Designing a minibinder against ribosome-binding factor A

A leucine in a loop of the target, ringed by side chains from both binder helices, was the most distinctive residue of the site. On one side of it lay a helix rich in leucine and arginine, and on the other a sheet of mixed polar and nonpolar character. The target was ribosome-binding factor A from Bryobacterales, possibly a single domain of it. Every structure and outcome described here was predicted by computation, and none was measured.

Target sequence: MDEHRVQRVAEALRDELSELIAYELADPRVSGVSVTDVHVSPDLKIASVRLSLPEDADKKQVLDAMNHAKSFIKRELAIRLDLFRIPELRFEADLSLSANPRLEHLLKRVRKGRPRDGESVTPPPERSEKKPEP

Starting binder, 87 residues: SAAEAAAKYRRELLDLIELLFNLFREFIEGALERIRELIEELRESSDPEERRALIEMIRKTMERIRDNTEYFVSTVTELLEMLAAVQ

Co-folded model of the target and the binder:
Amino acid sequence: MDEHRVQRVAEALRDELSELIAYELADPRVSGVSVTDVHVSPDLKIASVRLSLPEDADKKQVLDAMNHAKSFIKRELAIRLDLFRIPELRFEADLSLSANPRLEHLLKRVRKGRPRDGESVTPPPERSEKKPEP
Amino acid sequence: SAAEAAAKYRRELLDLIELLFNLFREFIEGALERIRELIEELRESSDPEERRALIEMIRKTMERIRDNTEYFVSTVTELLEMLAAVQ
């Protein structure tokens, strides 16, 4: 019903925004940015778009670039989705801890050295350089 | 040496705990600011459909706060246990 329509719009926006960000936005500040979630309000007037940023990306610069391109993005979405009205796009960084690739990598590294119950921690193998790179 | 490796591991755990705290603070500050903005929009709205949409967005933000708090507490607790086990 209305919930199914809202979900279909959200999925369509997610797919088309992902393509626009990957191929149509020339601004280097959005390089490597991906869409993690799109939530559309029940009245179809607002679309909250959460973005996963590369570790080396500046959150403010990415959001500024996306907001600067908003009119272009809305125009392209209207064409691609054949929608009479595109919801207002609200871009935000996905700051969820589970969506942070640097944190995920660091957690994996320390967990490899995790002790079994009742045992002292076994230090990770000595390494001289390797840094995580997204 | 084993003593040096253990000391390095302790520092890594502490650095990671600090990183988690900083990331969680940033998440919470952003989420609370989002809610404040939505409440302000709600104060100015007289359209019942718009009001319902704004309330739903607040509810979704509250759900994200809950989920991230659970993740944060669980992960920091795990790291603290690992830290306590290091000699």

That leucine was the target's L97, initially surrounded by binder L23, F24, N68, Y71 and F72. Each variant was built on, and compared with, the best design so far, called the template. All replacements were in the binder.

Variant 1. The replacements were A5→D and L20→Q, both in the first helix. A5 had no stable contact, while L20 rested on target L103. The score was essentially unchanged, and the template stayed. D5 grazed target V121 and Q20 still lay against L103, suggesting that glutamine's methylene groups could stand in for leucine there.

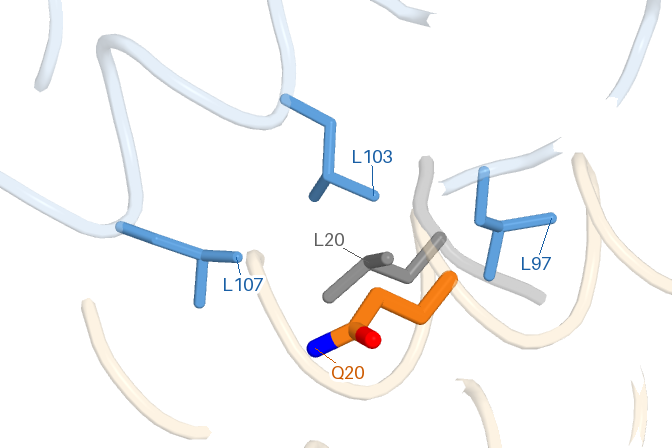
L20→Q near target L97, L103 and L107, with the old side chain gray, the new one orange and target residues blue. Only one of the repeated predictions is pictured each time, with dashes for its possible hydrogen bonds; the description keeps to bonds found in a majority of the models.

Variant 2. L38→K changed a first-helix residue that brushed target R90, and D47→W a loop residue with no lasting contact. The modelled interface held level, so neither was kept. K38 put a positive charge near R90 and W47 found no partner. Both positions seemed too peripheral to matter much.

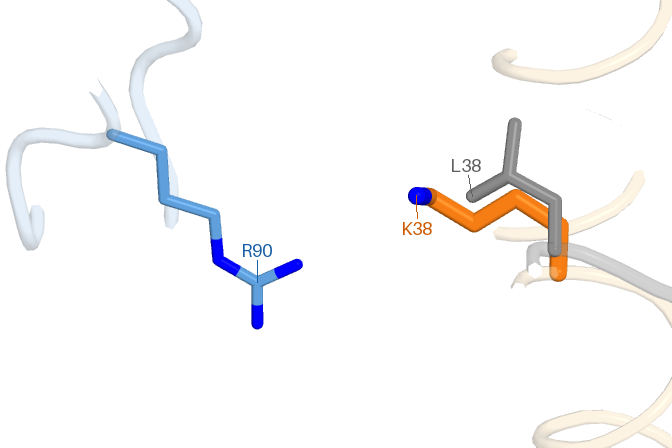
L38→K beside target R90.

Variant 3. L19→F was paired with L54→I. In the first helix, L19 only skimmed target L106; in the second, L54 had no steady partner. By the score this was a tie, and the template remained. F19 packed against target R102, L103 and L106, and binder L23 reached target N100, while I54 stayed out of contact. Added contacts thus did not guarantee a better prediction.

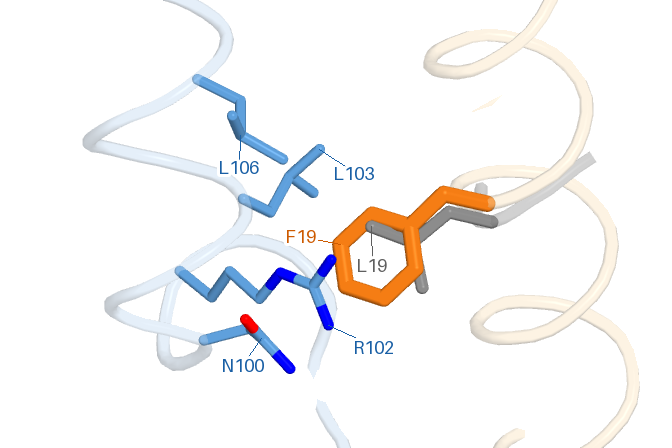
L19→F with target N100, R102, L103 and L106.

Variant 4. E49→L removed a second-helix carboxylate that lay just within reach of target D43. The modelled interface neither improved nor deteriorated, and the replacement was dropped. L49 was equally marginal, although binder L19 now met target R102. Any repulsion between the two acids had probably been weak.

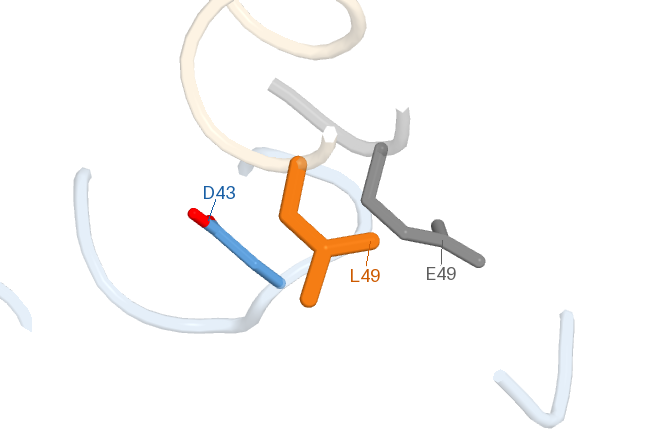
E49→L near target D43.

Variant 5. This variant combined K8→Y, at a first-helix position without steady contact, and M57→F, where the second helix lay on target I46. It was superior by the score and became the template. F57 spread across H39, I46 and S48 of the target's sheet, and binder R34 packed against target E92. A broad, rigid ring plausibly covered the sheet better than methionine. Y8 still had no partner, but the two replacements were not tested apart.

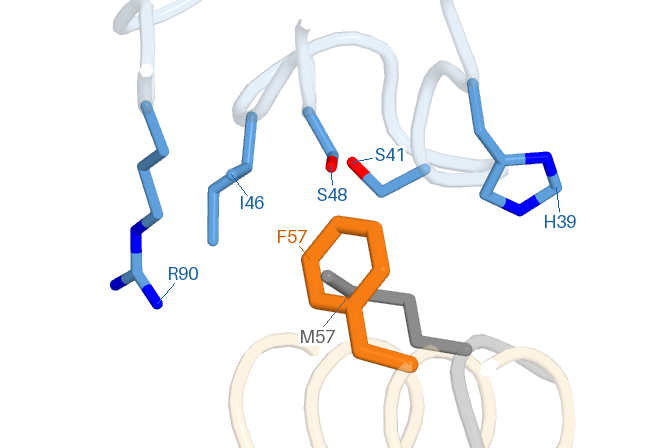
M57→F with target H39, S41, I46, S48 and R90.

Variant 6. E12→R reversed the charge of a first-helix residue that formed a salt bridge with target R109 and touched V110. The score hardly moved, leaving the template in place. R12 now sat near the like-charged R109, and binder F57 also touched target S41. The salt bridge apparently contributed little, as is common for ion pairs exposed to water.

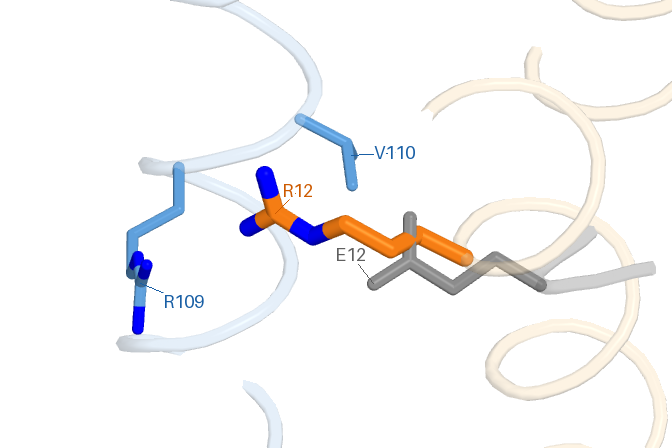
E12→R beside target R109 and V110.

Variant 7. E41→Y and F72→L came together. E41, in the first helix, had paired with target R90, and F72, in the second, had packed on L97. The modelled interface deteriorated, and the variant was discarded. The binder shifted: Y41 only grazed target I46, and binder E37 took over the bridge to R90. L72 still touched target L97, but binder L23 no longer did. The bulky tyrosine may have disturbed the fit, though its effect was not isolated.

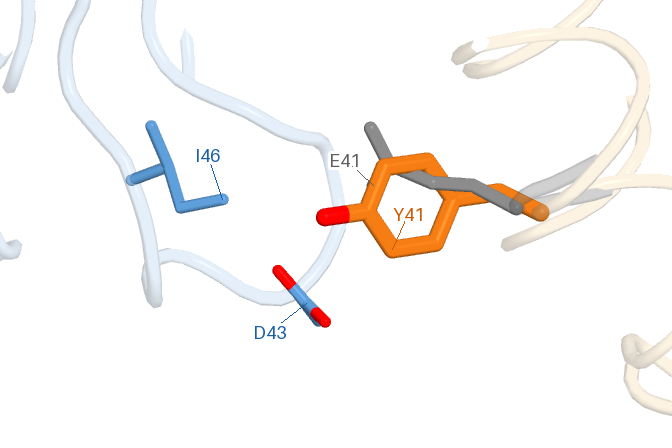
E41→Y near target D43 and I46, with the old binder laid onto the new pose.

Variant 8. E12→F placed a ring where glutamate had met target R109 and V110. Variant and template were comparable by the score, and the template stood. F12 packed on target L106 and V110, while binder Y9 lost its hold on V110 and G113, including a backbone hydrogen bond. The gains and losses may have cancelled.

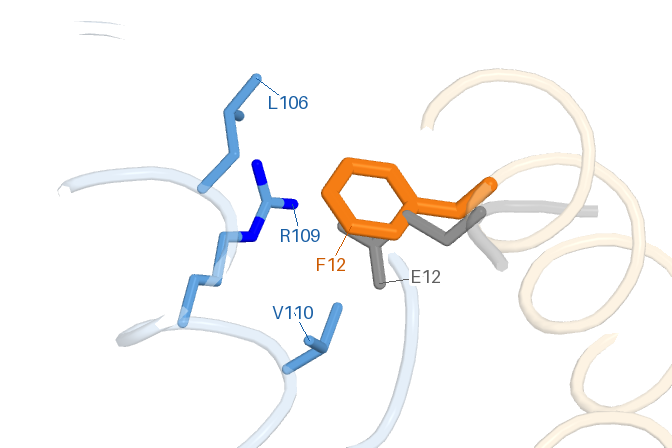
E12→F with target L106, R109 and V110.

Variant 9. K60→Y replaced a second-helix lysine lying against target H39. The modelled interface improved, and this variant took over as template. Y60 kept that contact, packed on target R50 and hydrogen-bonded to D37. Elsewhere, binder E26 bridged to target K59 and binder F57 touched S41, while binder F24 left L97. Tyrosine probably suited this polar sheet because its ring could lie against histidine and arginine while its hydroxyl reached the carboxylate.

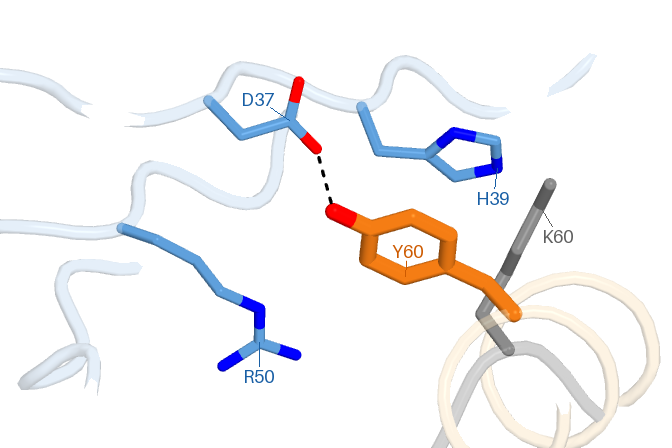
K60→Y with target D37, H39 and R50.

Variant 10. The replacements were Y9→D and E56→R. Y9, in the first helix, hydrogen-bonded to the backbone of target V110 and packed on V110, G113, R114, P115 and V121. E56, in the second, hydrogen-bonded to target H39 and touched P42. The variant was far inferior by the score and was set aside. D9 made no stable contact, and R56 kept only P42. Losing the ring's packing, the bond to H39, or both could explain the drop.

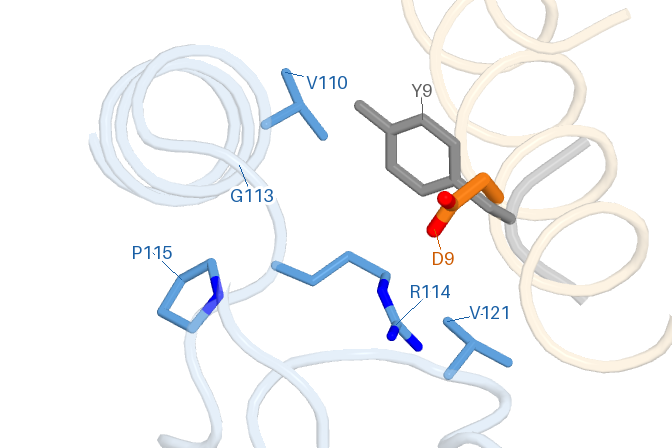
Y9→D with target V110, G113, R114, P115 and V121.

Variant 11. G30→S and E41→Q both altered the first helix, where G30 had no steady contact and E41 bridged to target R90. The result was superior by the score, giving a new template. S30 grazed target L95, Q41 had no lasting partner, and binder R52 gained target P42, while a few packing contacts elsewhere disappeared. These contacts did not explain the gain. They did suggest that losing the E41 salt bridge was not the whole trouble in variant 7.

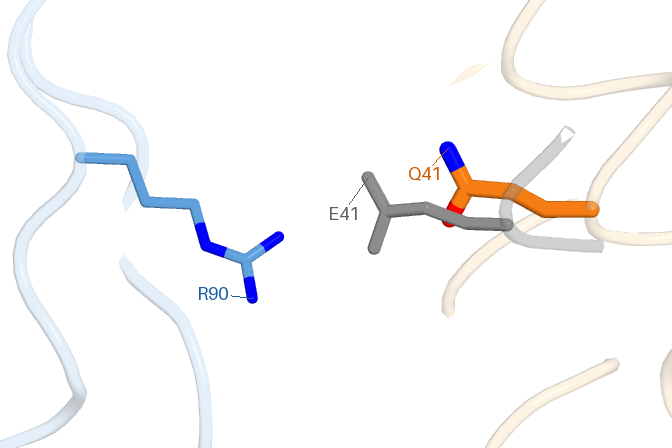
E41→Q near target R90.

Variant 12. L20→P was combined with E56→R. L20 had packed on target L97 and L103, and E56 had touched P42 and hydrogen-bonded to H39. The modelled interface deteriorated sharply, and the template was retained. P20 held only L103, R56 held only P42, and binder L16 lost target L107. Proline, lacking an amide hydrogen, may have distorted the helix in a way glutamine had not. R56 also featured in the large drop of variant 10, making it suspect, but it was never tried alone.

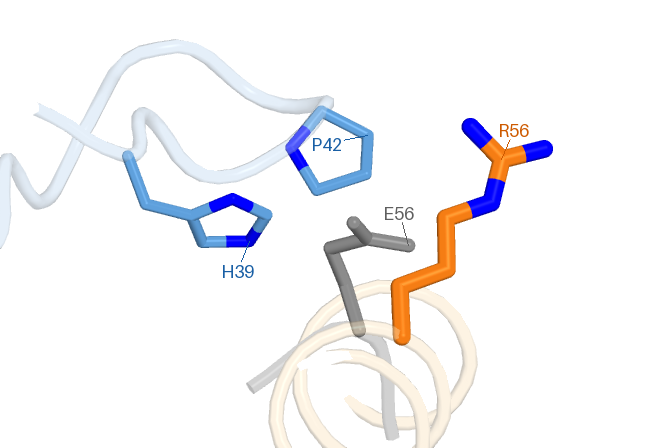
E56→R beside target H39 and P42.

Variant 13. R52→K and F72→L changed second-helix residues that rested on target P42 and L97, respectively. The score showed no real difference, so neither was carried forward. Each new side chain kept its predecessor's partner. Leucine therefore seemed adequate at position 72, which pointed toward Y41 as the difficulty in variant 7.

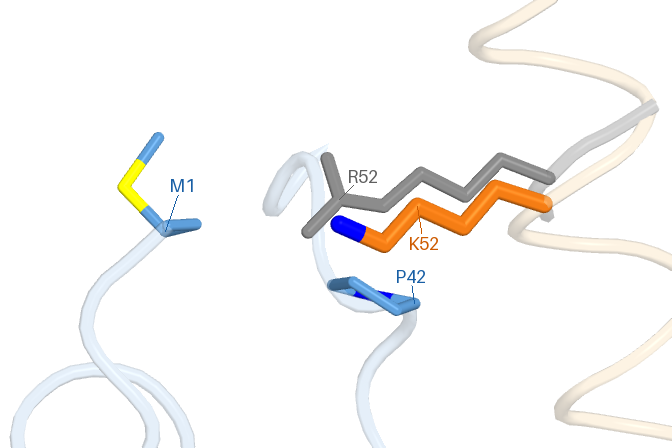
R52→K with target M1 and P42.

Variant 14. F57→I exchanged the ring covering target H39, S41 and I46 for a branched aliphatic group. This proved inferior by the score, and F57 stayed. I57 touched only S41; binder E56 also lost target H39, hydrogen bond included, and binder R52 lost P42. Hydrophobicity alone seemed insufficient, and the ring's reach probably helped seat its neighbours too.

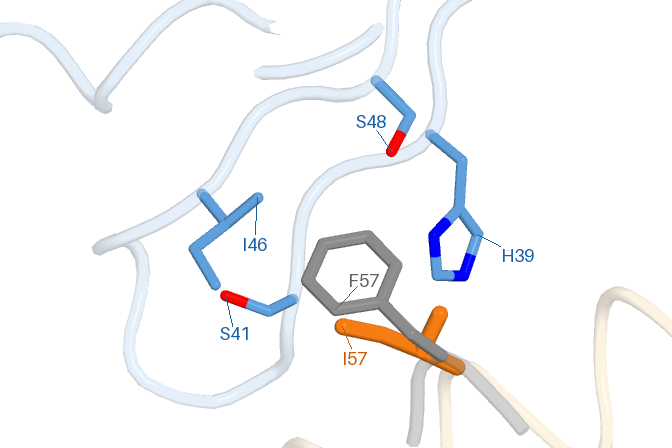
F57→I with target H39, S41, I46 and S48.

Variant 15. T75→F and E78→Y put aromatic groups in the second helix, where T75 touched target L107 and E78 formed a salt bridge with R111. With this pair the modelled interface deteriorated, and the template was unchanged. F75 still met L107, and Y78 packed along the target from V121 to P124. However, binder L16 and L79 both lost L107, and L16 also lost V110. Crowding of this hydrophobic patch, loss of the bridge, or both may have been responsible.

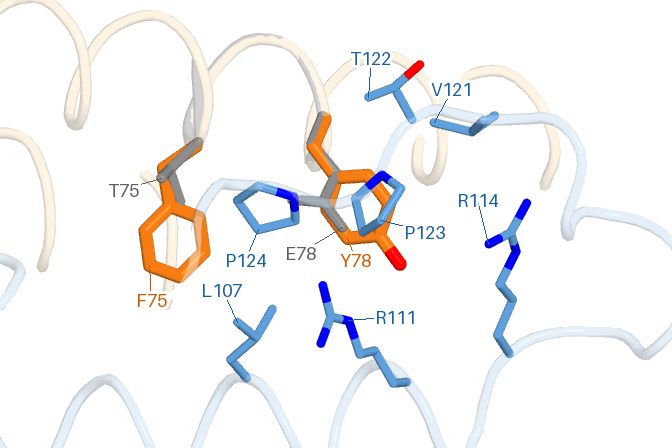
T75→F and E78→Y with target L107, R111, R114 and V121 to P124, the old binder laid onto the new pose.

Variant 16. A5→F and R11→F added rings to the first helix. A5 had brushed target P115 and V121, and R11 had no stable contact. The variant was on a par with the template by the score and was not adopted. F5 packed on V121 and binder V86 reached target P115, while F11 remained unpartnered. Extra packing on this probably flexible tail seemed to be worth little.

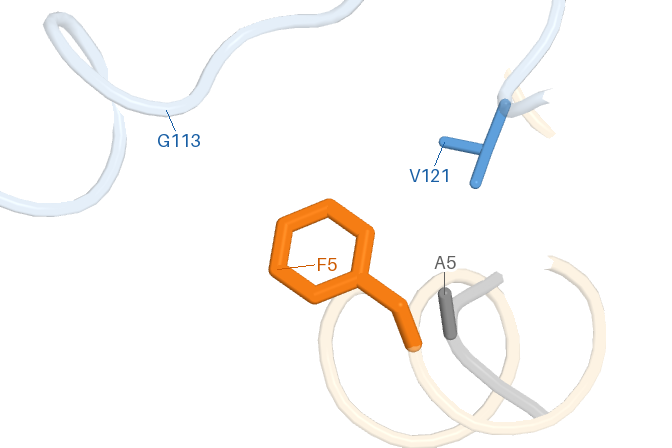
A5→F near target G113 and V121, with the old binder laid onto the new pose.

The best design overall was variant 11, carrying K8→Y, G30→S, E41→Q, M57→F and K60→Y. It was far superior to the start by the score, and its interface was predicted with confidence.

Final binder sequence: SAAEAAAYYRRELLDLIELLFNLFREFIESALERIRELIEQLRESSDPEERRALIEFIRYTMERIRDNTEYFVSTVTELLEMLAAVQ

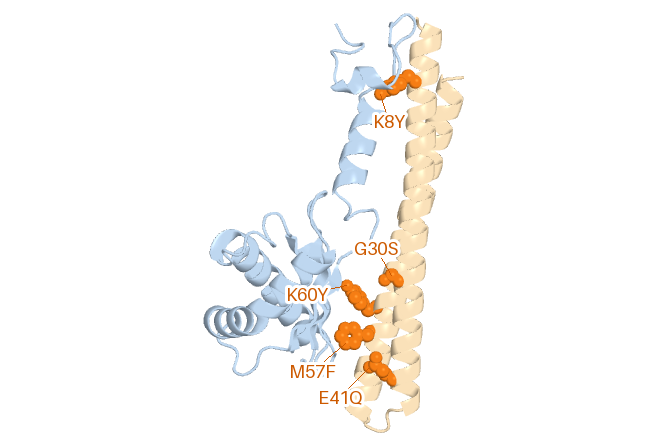
The final complex, with the target pale blue, the binder pale orange and side chains that differ from the start as orange spheres.

Against the target's sheet, the predictions favored aromatic side chains: phenylalanine at binder position 57 over H39 and I46, and tyrosine at 60 reaching D37. These had the most direct support. Keeping E56 bonded to target H39 and Y9 against target V110 also looked preferable, though both were changed only in pairs.

The rest of the modelled interface was largely hydrophobic. Binder L13, L16, L20, T75, L79 and M82 covered target L103, L106, L107 and V110. Binder L23, F27, Y71 and F72 packed along the target loop from L95 to S98, where binder N68 hydrogen-bonded to the backbone of L97. The salt bridges from binder positions 12 and 41 appeared dispensable, and extra rings at the periphery brought no evident gain. The predictions argued against isoleucine at 57 and, less certainly, against arginine at 56, aspartate at 9, proline at 20, tyrosine at 41 and paired aromatics at 75 and 78.